# A minibinder against a gammaproteobacterial sensor histidine kinase

Target, a sensor histidine kinase from Gammaproteobacteria (possibly a single domain): REDDNIDLTQALKNLTEGVPGLDIHLELPPRFGVDDPKRAQVLLRCAQEIITNTVRHAGARNLWLRFERSADRQMIVHARDDGHGATQVRQGNGLTGMRERLAQFGGRLDIHTGKGRGFALDASLPLESRA

Starting binder, 71 residues: SETERKYDEQLRKMRALKREAAKPGLSIEERVKYIDKLPPYVVKILFLAHAIRKERRAARKKFEKKTGISN

The two are predicted to dock like this:
């Protein structure tokens, strides 16, 4: 962890605490920071979009949200809720926007759901620009 | 400091939005409307917190130079 990194820990806590009707179980890596303000904002926007989608999911009372840093210098986001899920993933404006923001940095977004299985989301954000 | 005052102000505004989102009787879409207003405040709080951390680091270094005491 570098002293000049933007620490995201409290921002994620501010975003996830006190969401009405939803218990958010947040797991963060030990040195949760990035050196790029644009990437910091992408991560916060992704977290917000995940929360908004979960609030809209029928029957969701819990969201498990985990951030981890991968060995190949990516920030990985894992999200899962305990809602009813859906037979197919619907691309709302929020999910489309999240995919586009991640793609600007070479990141990816995968969504998995099934009727009665809740929603699961895996996202990646490269922390370094590729040459 | 002025940065800390601004941080506290944005935190109060964020908490006020959360209270609005928690009011009984809101539809899901009304609740989402308030939740969607949070990101600008969370972003401001993020960068204000980062600035506060830098200010505290600089003050600690100045204290260490003056006194020879490390924190």
């Amino acid at each position: 962890r570098e002293d000049d990194n933007i620490d995201l820990t409290q921002a994620l806590k501010n975003l996830t605490e006190g969401v009405p009707g939803l218990d958010i179980h947040l797991e963060l890596p030990p040195r949760f920071g990035v050196d790029d303000p644009k990437r910091a904002q992408v991560l916060l926007r992704c977290a917000q979009e995940i929360i908004t989608n979960t609030v809209r999911h029928a029957g969701a009372r819990n969201l498990w949200l985990r951030f981890e840093r991968s060995a190949d210098r990516q920030m990985i986001v894992h999200a899962r809720d305990d809602g009813h899920g859906a037979t197919q993933v619907r691309q709302g404006n929020g999910l489309t926007g999240m995919r586009e923001r991640l793609a600007q940095f070479g990141g990816r977004l995968d969504i998995h759901t099934g009727k009665g299985r809740g929603f699961a989301l895996d996202a990646s954000l490269p922390l370094e620009s590729r040459a | 400091s002025e940065t800390e005052r601004k941080y506290d102000e944005q935190l109060r505004k964020m908490r006020a939005l959360k209270r609005e989102a928690a009011k009984p009787g809101l539809s899901i879409e009304e609740r989402v409307k308030y939740i969607d207003k949070l990101p600008p405040y969370v972003v401001k709080i993020l960068f204000l917190a980062h600035a506060i951390r830098k200010e505290r680091r600089a003050a600690r270094k100045k204290f260490e130079k003056k006194t020879g005491i490390s924190n």

The site combined the target's acidic Asp3–Asp4 segment, a largely nonpolar patch around Ile6, Ala11 and Leu44, the Glu17–Gly21 loop, and a helical face running out to Arg56. The binder lay across it with helix 2, with further contacts from helix 1. All structures and effects described here are model predictions, with no experimental measurement behind them. Each mutant was compared with the incumbent, the best design up to that point.

## Along helix 2

The first mutant changed binder Phe47 to Asn, removing a ring that rested on target Ile6, Pro37 and Gln41. Predicted affinity was lower. Asn47 made no lasting contact, probably because a short polar side chain could not cover that surface.

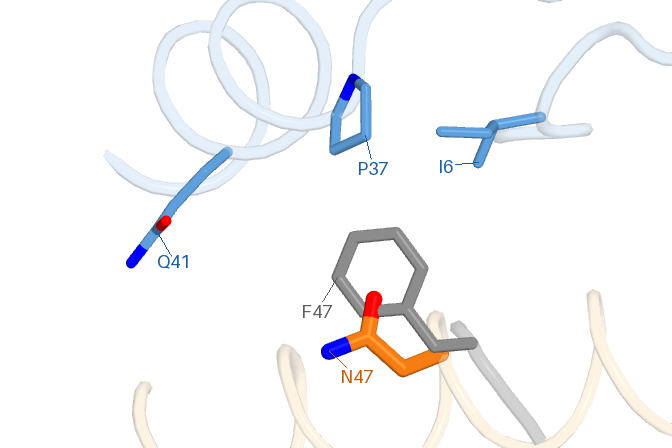
Phe47 to Asn by target Ile6, Pro37 and Gln41, with the old side chain gray, the new one orange and target residues blue. The close-ups each come from a single predicted structure, whose polar contacts are dashed; the text counts only contacts that most of the models share.

Binder Glu29 to Gln neutralized the partner of target Arg56 in a salt bridge. Predicted affinity was essentially unchanged. Gln29 lost the contact, but binder Asp36 paired with Arg56 and may have compensated.

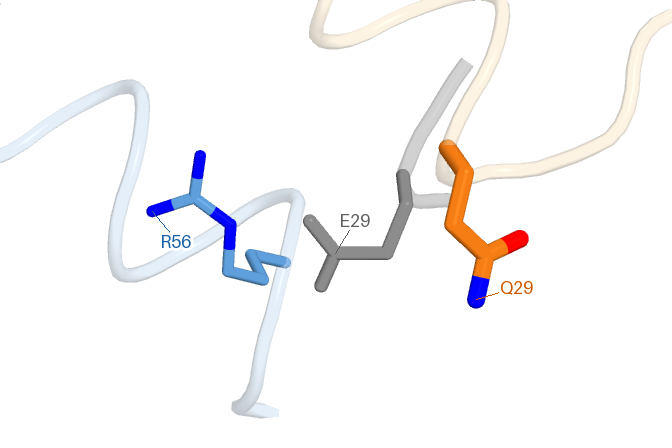
Glu29 to Gln, with target Arg56.

Binder Arg53, hydrogen-bonded to the backbone of target Asp3 and Asn5, became Tyr. By the model, this mutant was about as likely to bind. Tyr53 kept the bond to Asp3, and the positive charge seemed dispensable.

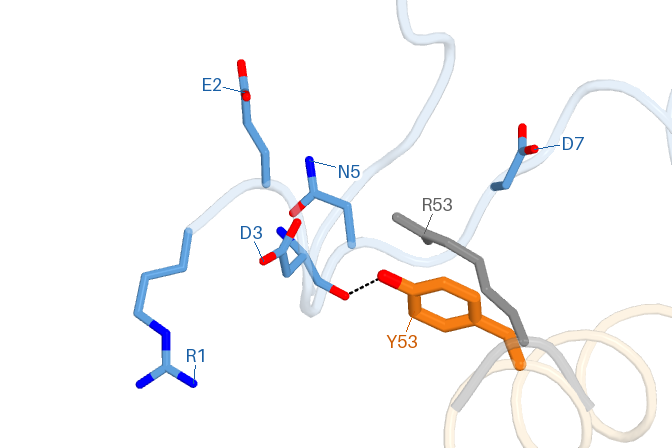
Arg53 to Tyr near target Glu2, Asp3 and Asn5.

## Helix 1

Binder Lys18 to Glu reversed the charge of a residue that hydrogen-bonded to the backbone of target Asn14 and Glu17. The model rated binding less likely. Glu18 only grazed target Asn14 and Gly18, presumably because a carboxylate cannot donate hydrogen bonds to backbone carbonyls as lysine can.

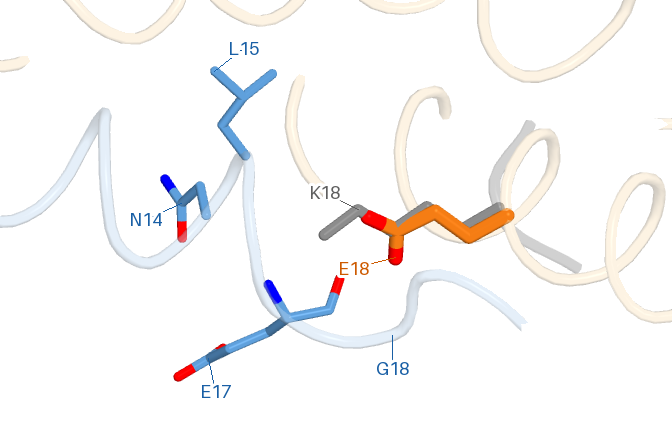
Lys18 to Glu beside target Asn14, Glu17 and Gly18.

Binder Tyr7, which had no steady contact with the target, was changed to His. Predicted affinity was higher, and this mutant became the incumbent. His7 made no steady contact either, so the interface offered no explanation.

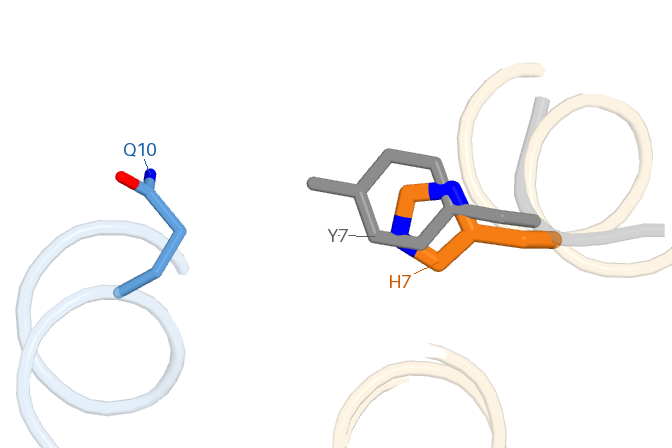
Tyr7 to His, with target Gln10.

## Helix 2 around target Ile6 and Arg56

One mutant combined binder Glu29 to Asp, Phe47 to Glu and Arg57 to Ile. The original residues had engaged, respectively, target Arg56, the Ile6–Pro37–Gln41 surface, and Asp3 and Asp4. Predicted affinity was much lower. Asp29 and Ile57 lost their partners, and Glu47 merely brushed Gln41. Losing the ring was a plausible contributor, given the Asn47 result, but the three effects could not be separated.

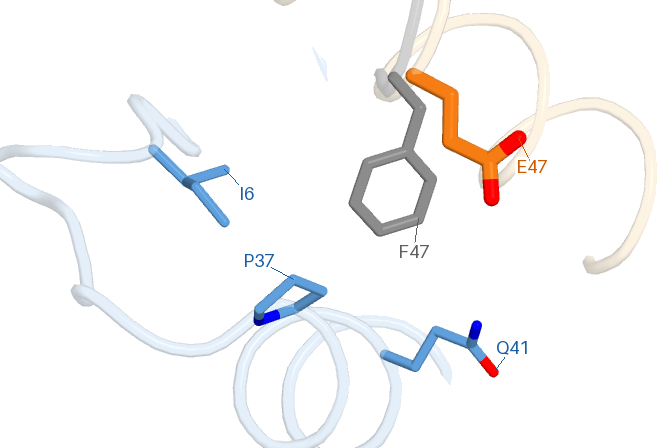
Phe47 to Glu among target Ile6, Pro37 and Gln41.

Binder His50, lying against target Ile6, was replaced by Leu. The prediction hardly moved. Leu50 also packed against Ile6, suggesting that either side chain could cover it, although binder Leu46 lost its contacts with target Leu8 and Ala11.

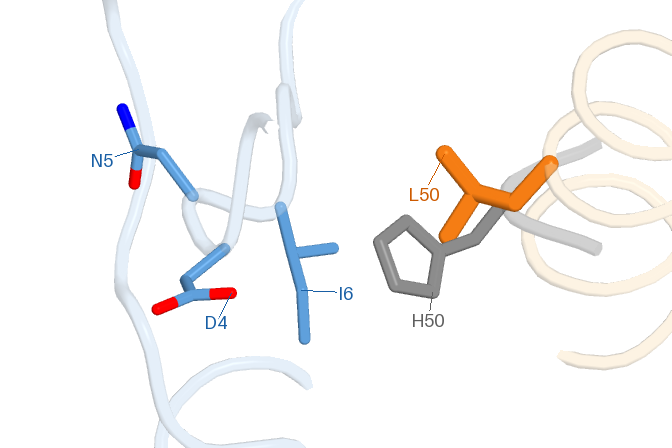
His50 to Leu beside target Asp4, Asn5 and Ile6.

Binder Leu46 to Asn put an amide where leucine had nestled among target Ile6, Leu8, Ala11 and Leu44. The mutant was less likely to bind, by the model. Asn46 hydrogen-bonded to the backbone of target Asp7 but no longer reached Ile6 or Leu8. The new bond apparently did not repay the lost hydrophobic packing.

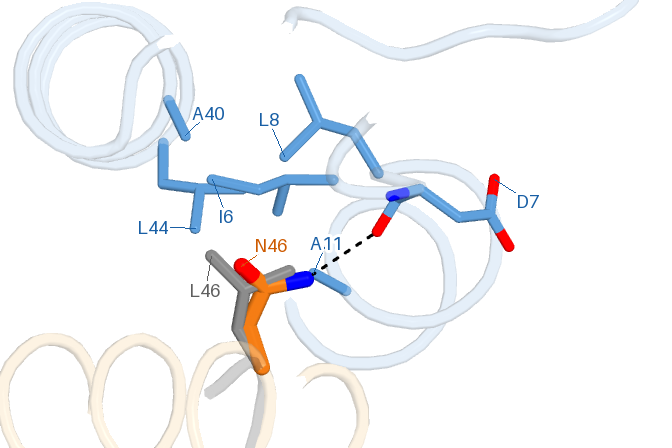
Leu46 to Asn among target Ile6, Asp7, Leu8, Ala11 and Leu44.

## Near target Pro20 and Val55

Binder Tyr34 to Phe removed the hydroxyl from a ring with no steady target contact. Predicted affinity rose, making this the incumbent, with His7 retained. Phe34 packed on target Pro20, as did binder Leu26, and binder Arg31 hydrogen-bonded to the backbone of target Pro20 and Gly21. Closer engagement of this loop probably outweighed the contacts lost with target Thr52, Val55 and Arg56.

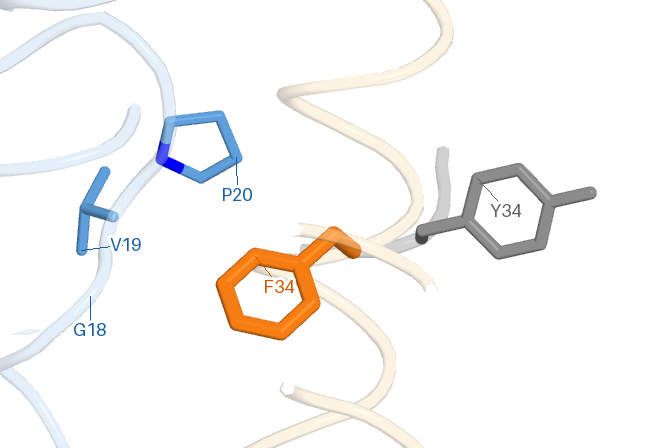
Tyr34 to Phe at target Gly18, Val19 and Pro20.

Binder Ile28, which leaned on target Arg56, was mutated to His. Predicted affinity was lower. His28 packed against target Val55 and hydrogen-bonded to its backbone, but the new loop contacts of binder Leu26 and Arg31 disappeared, which may explain the drop.

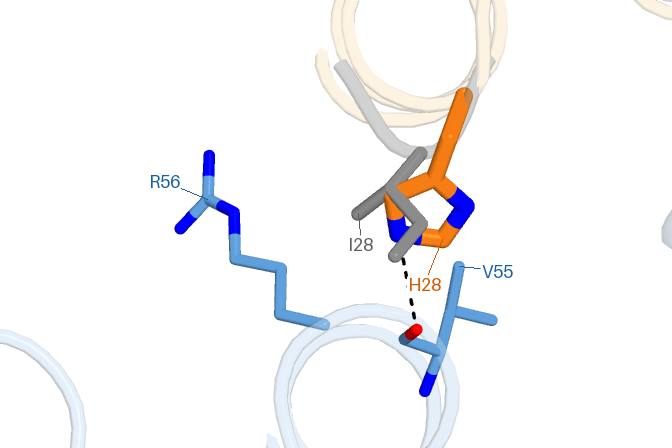
Ile28 to His, with target Val55 and Arg56.

## Across both helices and their connecting loop

Binder Arg15 to Asn altered a helix 1 residue without a regular target partner. The model found binding about equally likely. Asn15 also stayed clear of the target, and the return of the salt bridge between binder Glu29 and target Arg56 brought no evident benefit.

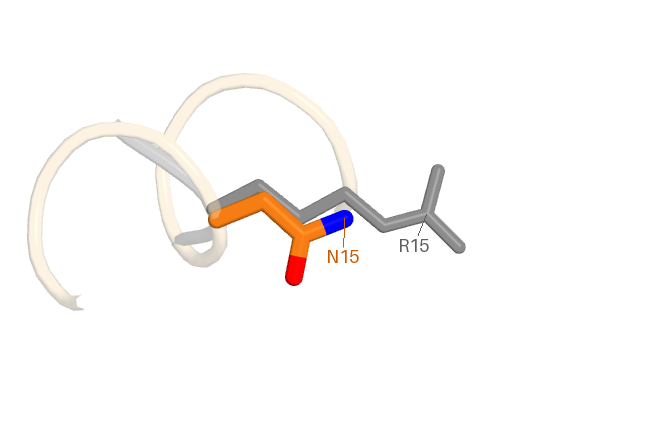
Arg15 to Asn, with no target residue close enough to draw.

Binder Met14 to Gln, Val32 to Ser and Leu46 to Met came together. Met14 had touched target Asn14; Val32, target Thr52 and Arg56; and Leu46, target Ile6, Leu8 and Ala11. This mutant was far less likely to bind, by the model, which could not place it on the target with confidence. Disturbing three packing sites at once may have been too much, but no single mutation could be blamed.

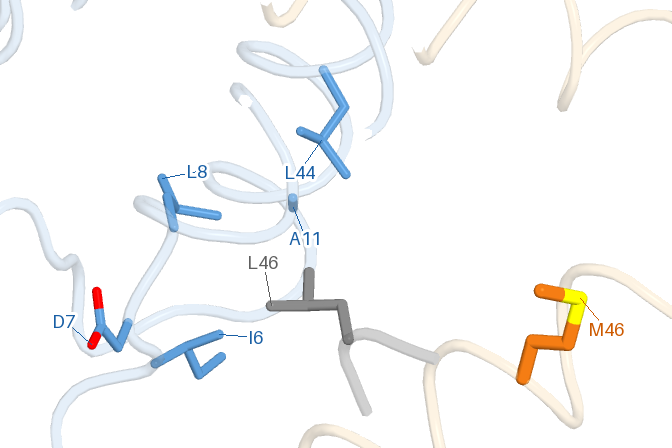
Leu46 to Met, laid onto the earlier design's pose, near target Ile6, Leu8, Ala11 and Leu44.

Binder Ile45, in glancing contact with target Asn14, became Leu. Predicted affinity held steady. Leu45 touched Asn14 just as lightly, as might be expected of a conservative swap at the rim.

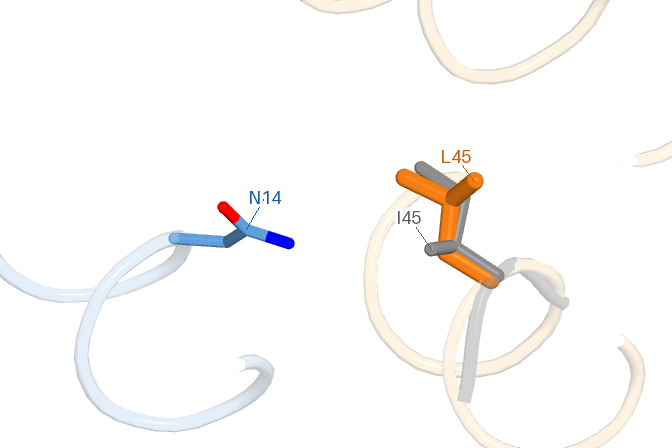
Ile45 to Leu next to target Asn14.

Another mutant joined binder Pro24 to Gly, Pro39 to Ala and Arg57 to Lys. Pro24 had sat in the loop without steady target contact, Pro39 against target Gln48, and Arg57 against target Asp3, bonded to its backbone. Predicted affinity was higher, and all three mutations entered the incumbent. Gly24 remained uninvolved, Ala39 kept the Gln48 contact, and Lys57 formed a salt bridge with target Asp4. Binder Phe34 also reached target Val19, and binder Val42 reached target Leu44. Removing a proline from helix 2 may have improved its fit, though no mutation was tested alone.

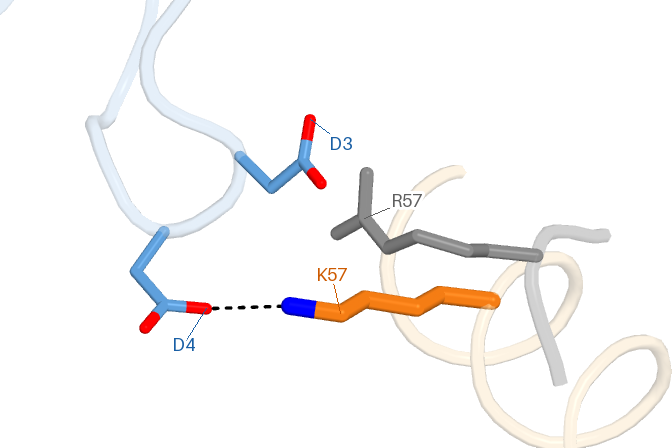
Arg57 to Lys, with target Asp3 and Asp4.

## From target Asp3 to the Pro20 loop

Binder Phe34 to Tyr, Arg53 to Lys and Lys57 to Arg were combined, replacing residues that met target Val19 and Pro20, the Asn5 backbone, and Asp4, respectively. Predicted affinity stayed about level. All those contacts survived, and Lys53 and Arg57 both bonded to the backbone of target Asp3. In this setting either ring appeared able to cover the loop.

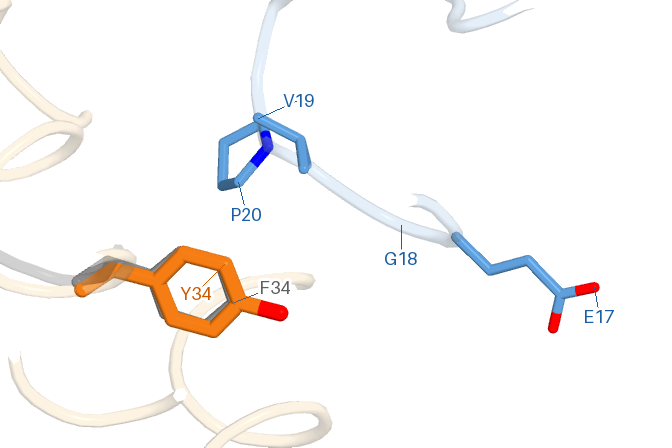
Phe34 to Tyr by target Val19 and Pro20.

Binder Arg53 to Ile took away a hydrogen bond donor to the backbone of target Asn5. By the model, binding was no more or less likely. Ile53 had no steady partner, while binder Lys57 picked up the backbone of target Asp3. Together with the Tyr and Lys results, this suggested a permissive position.

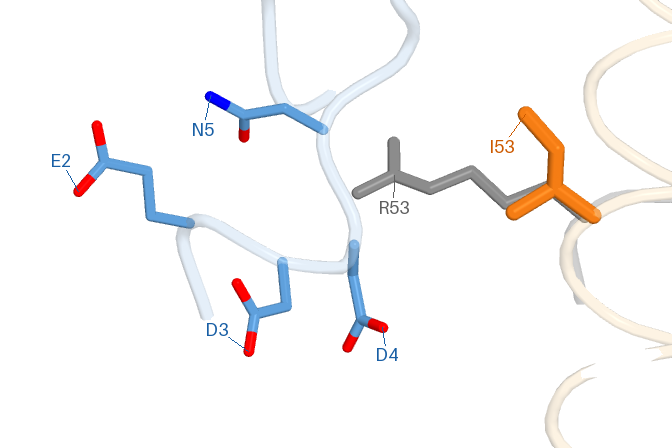
Arg53 to Ile near target Asp3, Asp4 and Asn5.

Binder Ala21 to Lys, Val42 to Pro and Phe47 to Leu were introduced together. Ala21 had touched target Pro20; Val42, target Ala11, Asn14, Leu15 and Leu44; and Phe47, target Ile6, Pro37 and Gln41. Predicted affinity fell. Lys21 only skimmed Pro20, Pro42 lost Leu44, and Leu47 kept just Pro37. Thinner packing or a proline-strained helix could have been responsible.

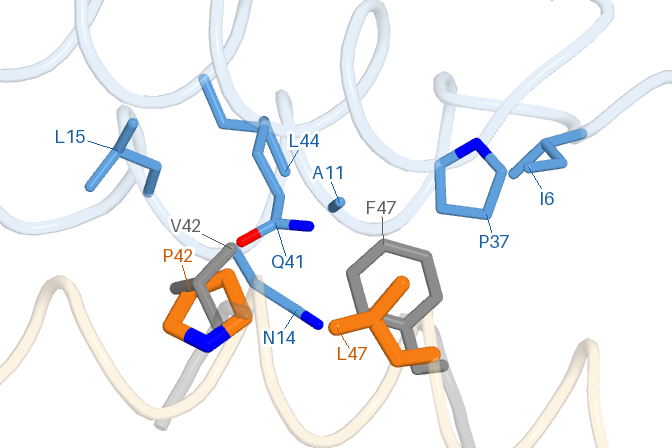
Val42 to Pro and Phe47 to Leu, with target Ile6, Ala11, Leu15, Pro37, Gln41 and Leu44.

Binder Phe34 to Lys substituted a charged chain for the ring on target Val19 and Pro20. The model judged binding less likely. Lys34 made no steady contact, binder Leu26 and Arg31 lost their packing and backbone bonds at the loop, and binder Asp36 came close to the like-charged target Glu49. The ring had probably helped hold the loop contacts together.

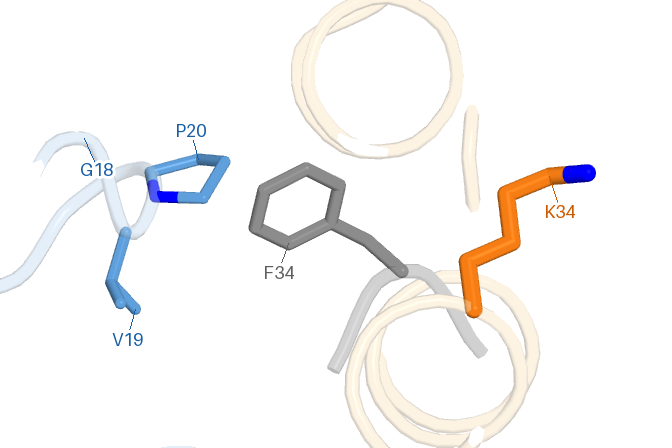
Phe34 to Lys at target Gly18, Val19 and Pro20.

## The whole interface

The best design carried Tyr7 to His, Pro24 to Gly, Tyr34 to Phe, Pro39 to Ala and Arg57 to Lys. Its predicted affinity was much higher than that of the starting binder, and its interface was modelled with confidence.

Final sequence: SETERKHDEQLRKMRALKREAAKGGLSIEERVKFIDKLAPYVVKILFLAHAIRKERKAARKKFEKKTGISN

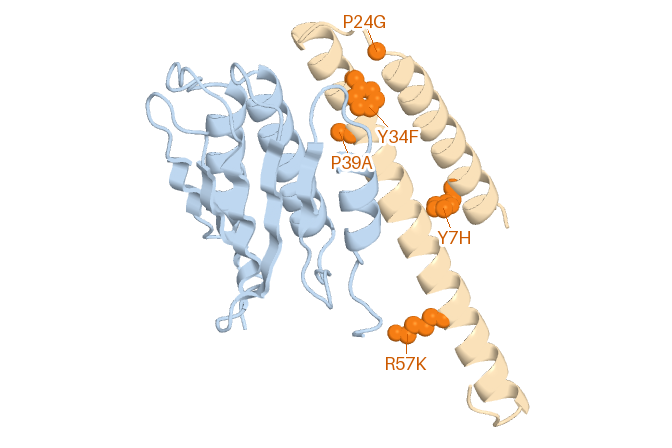
The final complex, with the target pale blue, the binder pale orange and side chains that differ from the start as orange spheres.

The predictions favored a hydrophobic face on helix 2, with binder Leu46 in the target's Ile6–Leu8–Ala11 patch and Phe47 across target Ile6, Pro37 and Gln41. At the target's Pro20 loop, they favored an aromatic ring at binder position 34, accompanied by Arg31 and Leu26, and a donor such as binder Lys18 for the nearby backbone. Binder Ile28 was preferred to His. Binder Val32, Val42 and a basic residue at 57 facing target Asp4 also looked worth keeping, though they were changed only in combinations.

Binder positions 15, 29, 45, 50 and 53 tolerated the single substitutions tried. The changes to avoid, by the model, were polar or charged residues at binder positions 34, 46 and 47, an acid at 18, and trading established packing for an isolated hydrogen bond.